Q: How can a nanobody grip a surface that mixes acidic side chains and lysines with a few hydrophobic ones?

A: It has to offer partners to the charges while covering the greasy patches between them. That is the problem at this site on the dTTP/UTP pyrophosphatase of Clostridium tetani. Every structure and binding effect discussed here is computed, not measured.

Q: Here are the sequences, with the nanobody numbered sequentially rather than by an antibody scheme.

Target: MNFILASSSERRKELLKRIVENFEVIPSDYDEKEVAFNGNCSEYVMELSKGKALNVASKLKRDSGIIIASDTIVYFNGEVLGKPSSKEHAYEMLKSLSGEVHEVYSGIVIYDLSSKKIKADYSCSKVKFSNLDDKMIREYIKTGEPMDKAGSYGIQGYGGIFVEKIHGCYYNIVGLPINKLYFLLKEMGVNL

Starting binder: QVQLQESGGGLVQPGGSLRLSCTASESIDLFASMGWYRQISGKERELVARIRILLGITDYSDSVKGRFTITRDNTKNTVYLQMNSLKRGDTAVYYCNALAYDGPKPRQIWGQGTQVTVSS

Predicted complex (target, then binder):
Amino acid sequence: MNFILASSSERRKELLKRIVENFEVIPSDYDEKEVAFNGNCSEYVMELSKGKALNVASKLKRDSGIIIASDTIVYFNGEVLGKPSSKEHAYEMLKSLSGEVHEVYSGIVIYDLSSKKIKADYSCSKVKFSNLDDKMIREYIKTGEPMDKAGSYGIQGYGGIFVEKIHGCYYNIVGLPINKLYFLLKEMGVNL
Amino acid sequence: QVQLQESGGGLVQPGGSLRLSCTASESIDLFASMGWYRQISGKERELVARIRILLGITDYSDSVKGRFTITRDNTKNTVYLQMNSLKRGDTAVYYCNALAYDGPKPRQIWGQGTQVTVSS
Repeated sequence: MNFILASSSERRKELLKRIVENFEVIPSDYDEKEVAFNGNCSEYVMELSKGKALNVASKLKRDSGIIIASDTIVYFNGEVLGKPSSKEHAYEMLKSLSGEVHEVYSGIVIYDLSSKKIKADYSCSKVKFSNLDDKMIREYIKTGEPMDKAGSYGIQGYGGIFVEKIHGCYYNIVGLPINKLYFLLKEMGVNL
Repeated sequence: QVQLQESGGGLVQPGGSLRLSCTASESIDLFASMGWYRQISGKERELVARIRILLGITDYSDSVKGRFTITRDNTKNTVYLQMNSLKRGDTAVYYCNALAYDGPKPRQIWGQGTQVTVSS
């Protein structure tokens, strides 16, 4: 059984190793801007994940294998918070999340190349930030950690000091909900 | 090359019904969505009904809500449009459409179109 991770994310590589011993990494070049957000977070992350999986499938042109794809968003105050475009943008995002509860959604898609069957699921976690003062935010931004992260923070790294409480799956917040992924693979009859 | 084969158009009286079918030459599980657009004479092509393949979520234009129903049969790679309570304003060429993820951008696949005429 050949496993393929359709992501270049180091966090997702590390998490997938906990359930799949060997896999190839083949990054998707799917243009995520082609999927419009219509207010439904779970649908949005699953459609993005499906697009990534099928993009990789089209490049591989193989008869067999299991493609795993995922996508993660931060949702706050009616909007999807992406990666910051600048340090100033990162500051404004973190300031808006200070003392508030936001949601993190990750979608997962498993595509079986031989049967052409797709399974999808999602995970949602709620994250409460402590009140952040200006100095905390600016010192965090100096680390550079925010710049490649949705919502301008990473719970796994230095941004962990902002997180007062979570409700839901920690691994979902990191970027791959491995509990749901494991059981979804079992549903497909995949031997692990 | 994915192809879409439409059937079921024709002439019908106001208040009547028609059922359109669209069969894909490949598994529809590979698509983001399938559905119908229509082109009323003198107007631009407009969405009529769409089903998102992954979750079965349907979208309808306001002008057809409550009268038209889109369904699918994945085992036959087919989607259906049941059109009830047809009005003269529904007269148009109906085009099957599928949205595929087989490249960096989603791409649209179109059928040849089938004429629906509502006339007494």

What does I28L in the binder's CDR1 do?

A: It is predicted to be helpful, and becomes the running best. Neither isoleucine nor leucine makes steady contact with the target, so the contacts do not explain the gain.

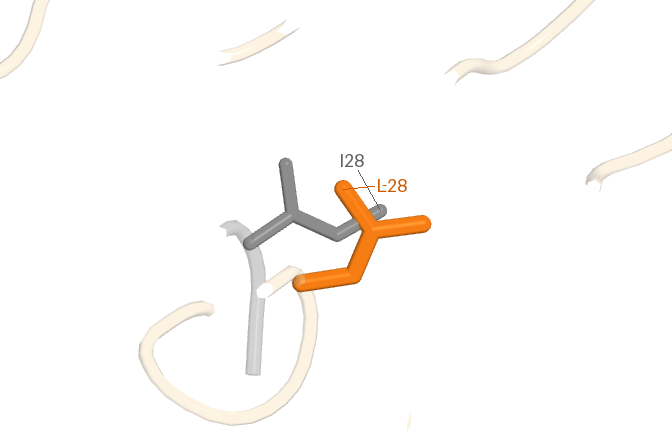
I28L, with no target residue close enough to draw; close-ups show old side chains in gray, new ones in orange and target residues in blue. Dashes in these pictures mark polar contacts in a single prediction; the text counts only contacts that most of the models share.

Q: What about R52G in CDR2?

A: A large predicted loss. The binder's R52 forms a salt bridge with E43 on a target helix. Glycine has no side chain to supply it, and the variant cannot be placed reliably on the target. That charge pair probably helps anchor CDR2.

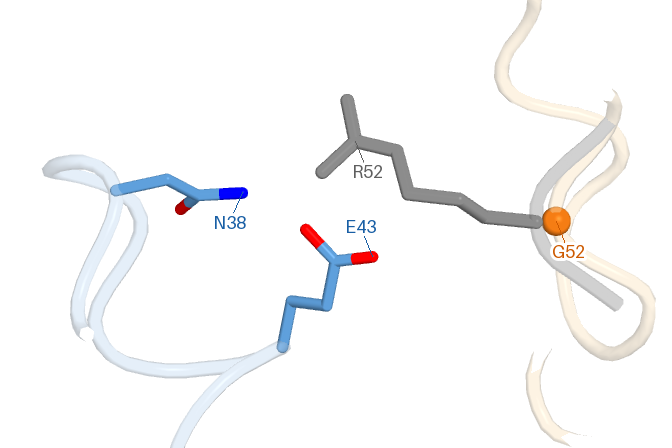
R52G laid onto the earlier design's pose, near target N38 and E43.

Q: How do L54P and L55F in CDR2 fare with Y101E in CDR3?

A: Predicted binding is greatly reduced, and no dependable pose emerges. In the running best, the binder's leucines cover a target patch around M46, while its Y101 rests on target Y30, G51 and L54. Proline may distort the loop, and glutamate brings charge to a packing site, but their effects cannot be separated.

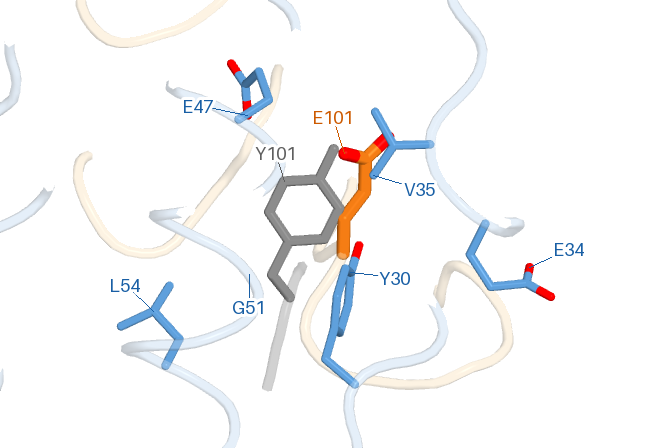
Y101E laid onto the earlier design's pose, among target Y30, E34, V35, E47, G51 and L54.

Q: And L30D in CDR1, with L54F and L55G?

A: The modelled interaction gets much weaker, leaving the binding position uncertain. The binder's L30 lies against target Y111, and its L54 and L55 share target M46. These hydrophobic contacts are all altered together, so no single mutation can be blamed.

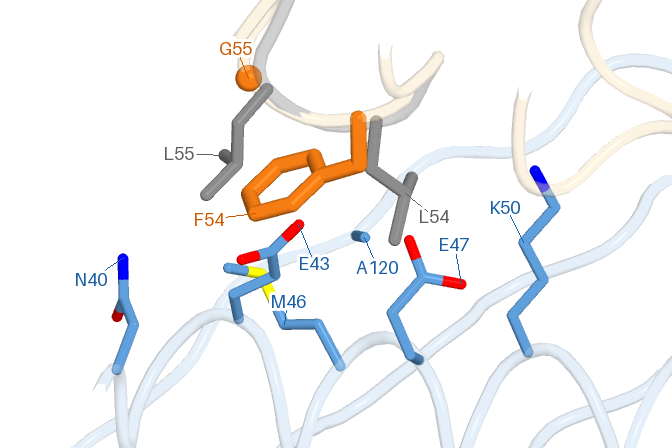
L54F and L55G laid onto the earlier design's pose, by target N40, E43, M46, E47, K50 and A120.

Q: What happens with A32K in CDR1?

A: It is predicted to boost binding and joins the running best. Alanine only grazes target E47, whereas lysine lies along it and hydrogen-bonds to the backbone of target E34. A long, positive side chain plausibly suits this acidic area. Binder S27 also gains a hydrogen bond to the target's K116 backbone, though binder P104 loses its backbone bond with target D31.

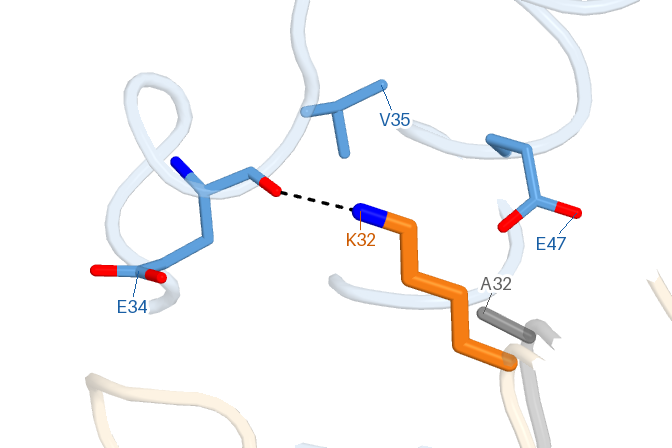
A32K beside target E34, V35 and E47.

Q: What does P104R do in CDR3?

A: Predicted binding is essentially unchanged, so the running best stands. Proline hardly reaches target D31. Arginine pairs backbones with it and engages target D29 through a salt bridge and a bond to its backbone. Binder G103 gains a hydrogen bond to target N55, but binder K32 loses its bond to target E34, which may offset the additions.

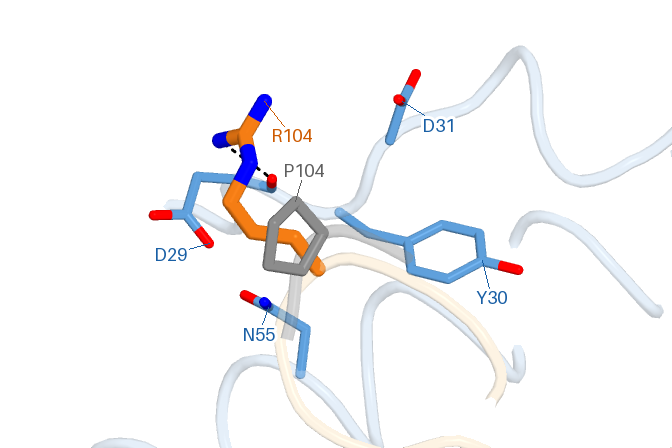
P104R near target D29, Y30, D31 and N55.

Q: And G103P, next door?

A: This is predicted to be harmful. Glycine sits lightly against target N55 and S58, and proline makes firmer contact with S58. The added packing does not explain a loss; perhaps the loop needs glycine's flexibility.

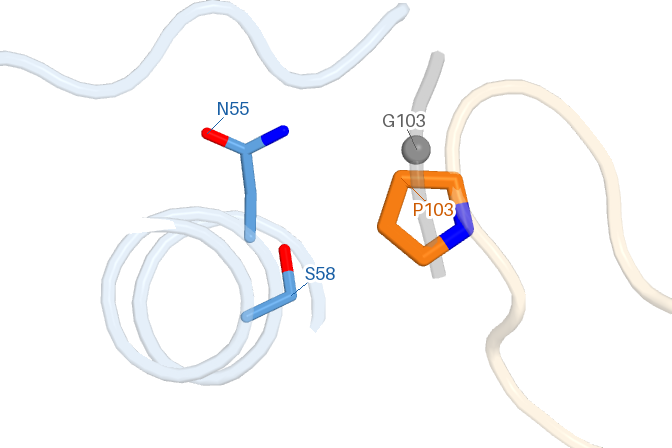
G103P beside target N55 and S58.

Q: How does L30F fare?

A: It is predicted to diminish binding sharply. Phenylalanine keeps leucine's contact with target Y111 and adds target L54, and binder P104 regains its backbone bond. However, binder E26 loses its salt bridge to target K116, and binder S27 and D29 lose hydrogen bonds to the backbone of target K116 and I118. The ring seems to push CDR1 off that strand.

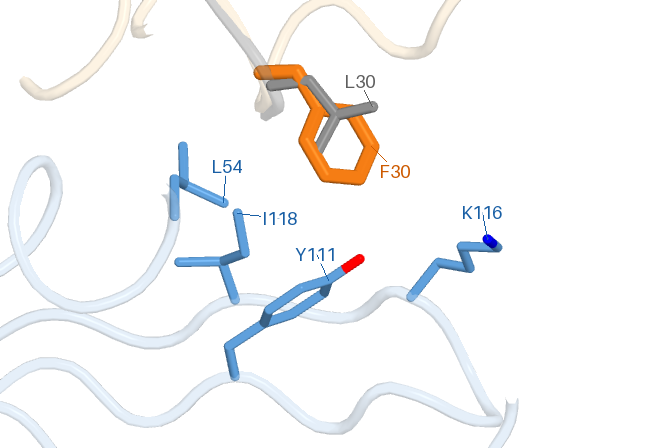
L30F among target L54, Y111, K116 and I118.

Q: What about S27R, L54Y and P106F, one in each CDR?

A: They give a large predicted loss, without a trustworthy pose. Beforehand, binder S27 bonds to the target's K116 backbone, binder L54 fits against target M46, E47 and K50, and binder P106 touches target E34. Each replacement is bulkier, so crowding is plausible, but its source is unresolved.

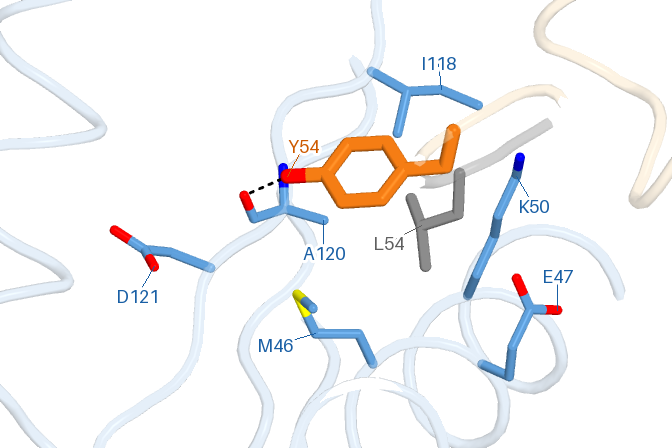
L54Y near target M46, E47, K50, I118, A120 and D121.

Q: And D29Y in CDR1 with Y101F?

A: The pair is predicted to be very harmful, and the complex cannot be modelled with confidence. Binder D29 hydrogen-bonds to the target's I118 backbone, while binder Y101 hydrogen-bonds to target E47. Swapping aspartate for a large ring and removing the tyrosine hydroxyl could each be costly.

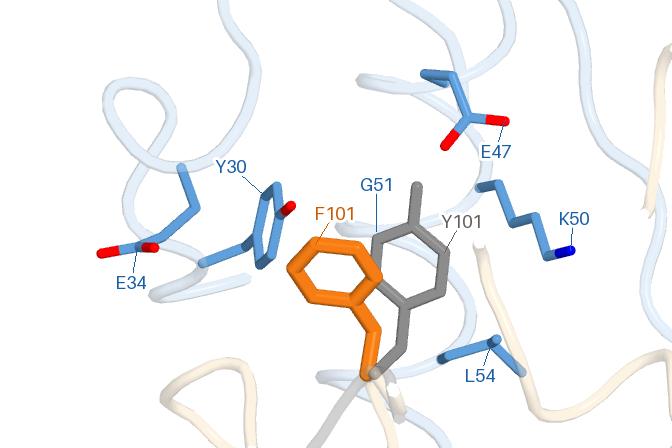
Y101F laid onto the earlier design's pose, among target Y30, E34, E47, K50, G51 and L54.

Q: What does Y101R do alone?

A: Predicted binding drops steeply, again with no reliable placement. Besides bonding to target E47, tyrosine packs against target Y30, K50, G51 and L54. Arginine could in principle pair with E47, but this spot appears to need a flat ring with a polar tip.

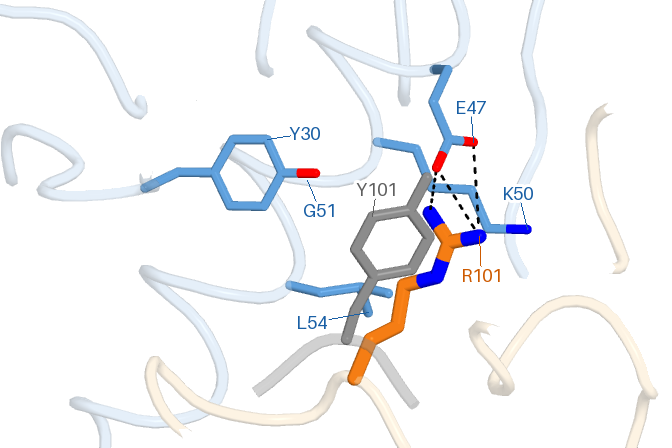
Y101R among target Y30, E47, K50, G51 and L54.

Q: How about D29S with I53A in CDR2?

A: The modelled interaction gets far weaker. Serine keeps aspartate's backbone bond to target K50 but gives up the packing and hydrogen bond at target I118. Binder position 53 only brushes K50 either way. Binder S27 and K32 lose their bonds to the target backbone, and binder L55 leaves target M46, despite new contacts at target E47 and N55. A loosened CDR1 may be responsible, though I53A could affect loop shape.

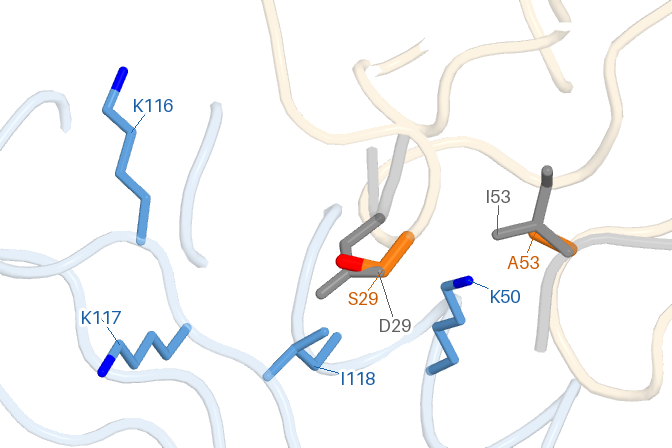
D29S and I53A, with target K50, K116, K117 and I118.

Q: And D29N with P104F?

A: Predicted binding is reduced. Asparagine still contacts target K50 and I118, but its hydrogen bond moves from the I118 backbone to that of K116. Phenylalanine packs against the target's D29, where proline only skims D31. Binder S27 loses its hydrogen bond, binder L30 leaves target Y111, and binder K32 trades its E34 bond for a salt bridge with target E47. CDR1 seems to shift, though either mutation could be the cause.

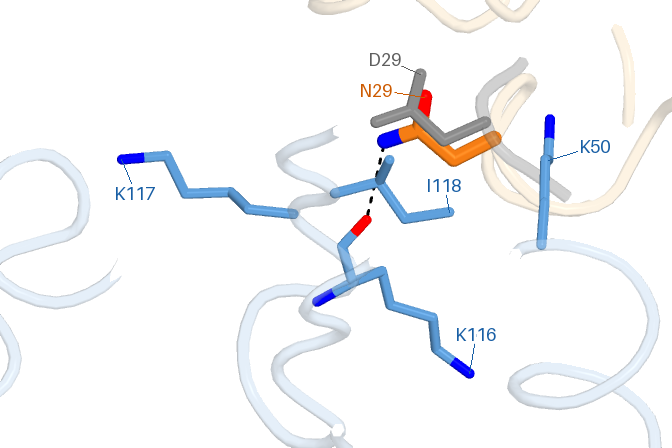
D29N beside target K50, K116, K117 and I118.

Q: What does L54F do by itself?

A: It brings a large predicted loss, and no convincing pose. The binder's leucine nestles against target M46, E47 and K50, in a space that is probably too tight for a ring. That also fits the earlier designs with an aromatic residue here.

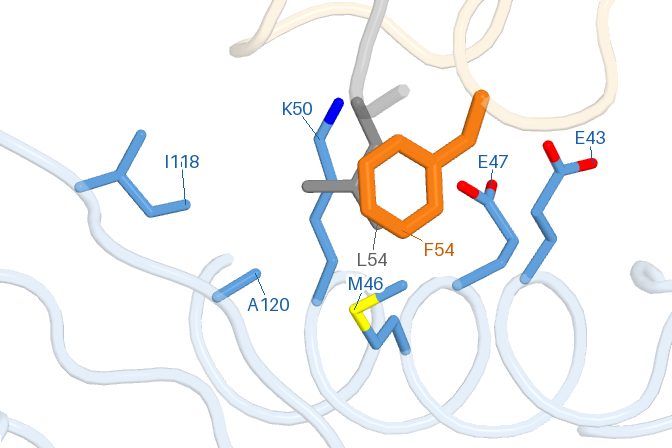
L54F among target E43, M46, E47, K50, I118 and A120.

Q: What about R52F with G103D?

A: Together they are predicted to diminish binding greatly, leaving the pose in doubt. Phenylalanine cannot make arginine's salt bridge to target E43, and aspartate adds bulk and charge near target N55 and S58. Both positions have already shown predicted losses when changed alone, so both may contribute.

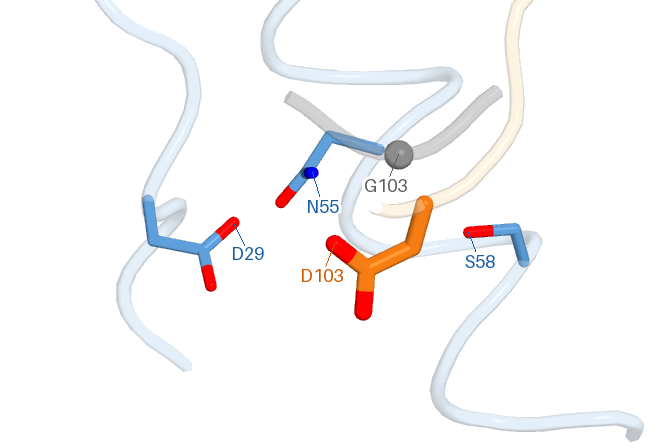
G103D near target D29, N55 and S58.

Q: And L55F with P106T?

A: Predicted binding is improved, and both enter the running best. Phenylalanine keeps leucine's contacts with target E43 and M46 and extends to E47. Proline merely packs against target E34, whereas threonine hydrogen-bonds to it through both backbone and side chain. Binder G103 and P104 gain backbone bonds to target N55 and D31, and binder K105 gains a salt bridge to D31. Broader packing and new polar partners may both help.

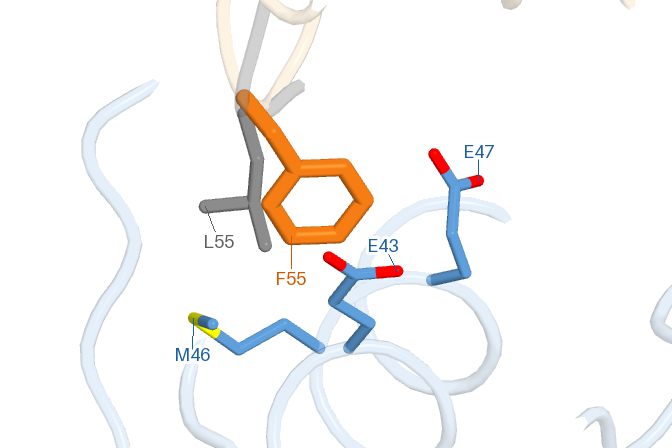
L55F against target E43, M46 and E47.

Q: How does G56N in CDR2 fare with P104R and Q108E in CDR3?

A: The modelled interaction gets stronger, and all three are carried forward. Binder positions 56 and 108 have no steady target contact before or after. Arginine keeps proline's backbone bond with target D31 and trades packing on target Y30 for packing on target D29, plus a bond to its backbone. Binder L54 also picks up target A120. P104R alone was neutral earlier, so it cannot simply take the credit.

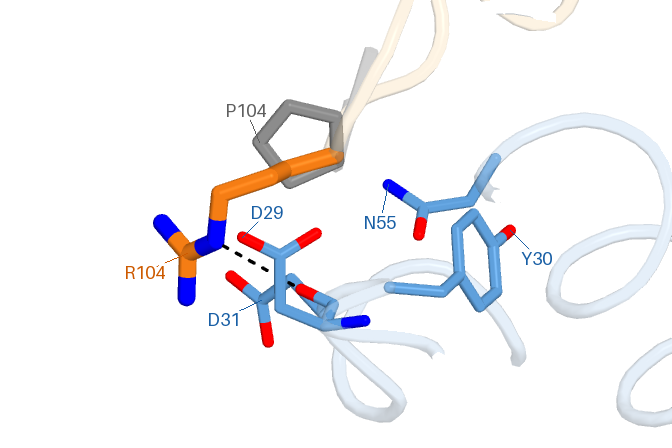
P104R beside target D29, Y30, D31 and N55.

Q: Which design is best overall?

A: This last one, with I28L, A32K, L55F, G56N, P104R, P106T and Q108E. Its predicted binding is greatly improved over the start, and its modelled interface is confident.

Final binder: QVQLQESGGGLVQPGGSLRLSCTASESLDLFKSMGWYRQISGKERELVARIRILFNITDYSDSVKGRFTITRDNTKNTVYLQMNSLKRGDTAVYYCNALAYDGRKTREIWGQGTQVTVSS

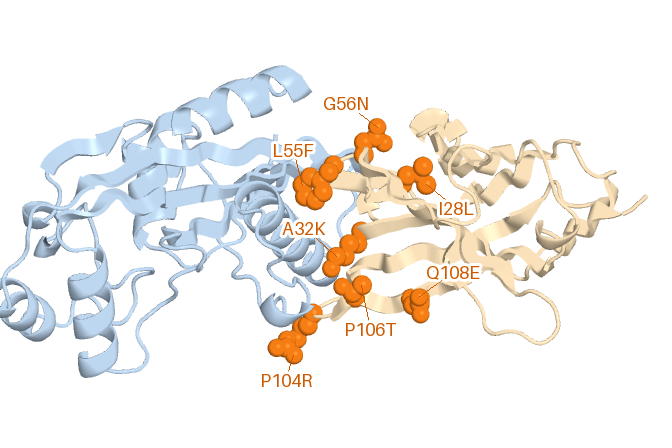
The final complex, with the target pale blue, the binder pale orange and side chains that differ from the start as orange spheres.

Q: So what does this target want from a binder?

A: The predictions favor a core of arginine at binder position 52 to pair with target E43, leucine at 54 against M46, and tyrosine at 101 to pack on the helix and bond to E47. In CDR1 they favor S27, D29 and L30 holding the target's strands, with lysine at 32 reaching toward E34. In CDR3 they favor glycine at 103, followed by basic and hydrogen-bonding residues facing the acidic stretch from target D29 to E34. Binder F55 and T106 are supported only as a pair.

They disfavor rings at binder positions 30 and 54, proline at 103, and removing R52 or Y101. Every design replacing binder D29 also shows a predicted loss, though always alongside another mutation. Added contacts are best judged by what they displace elsewhere.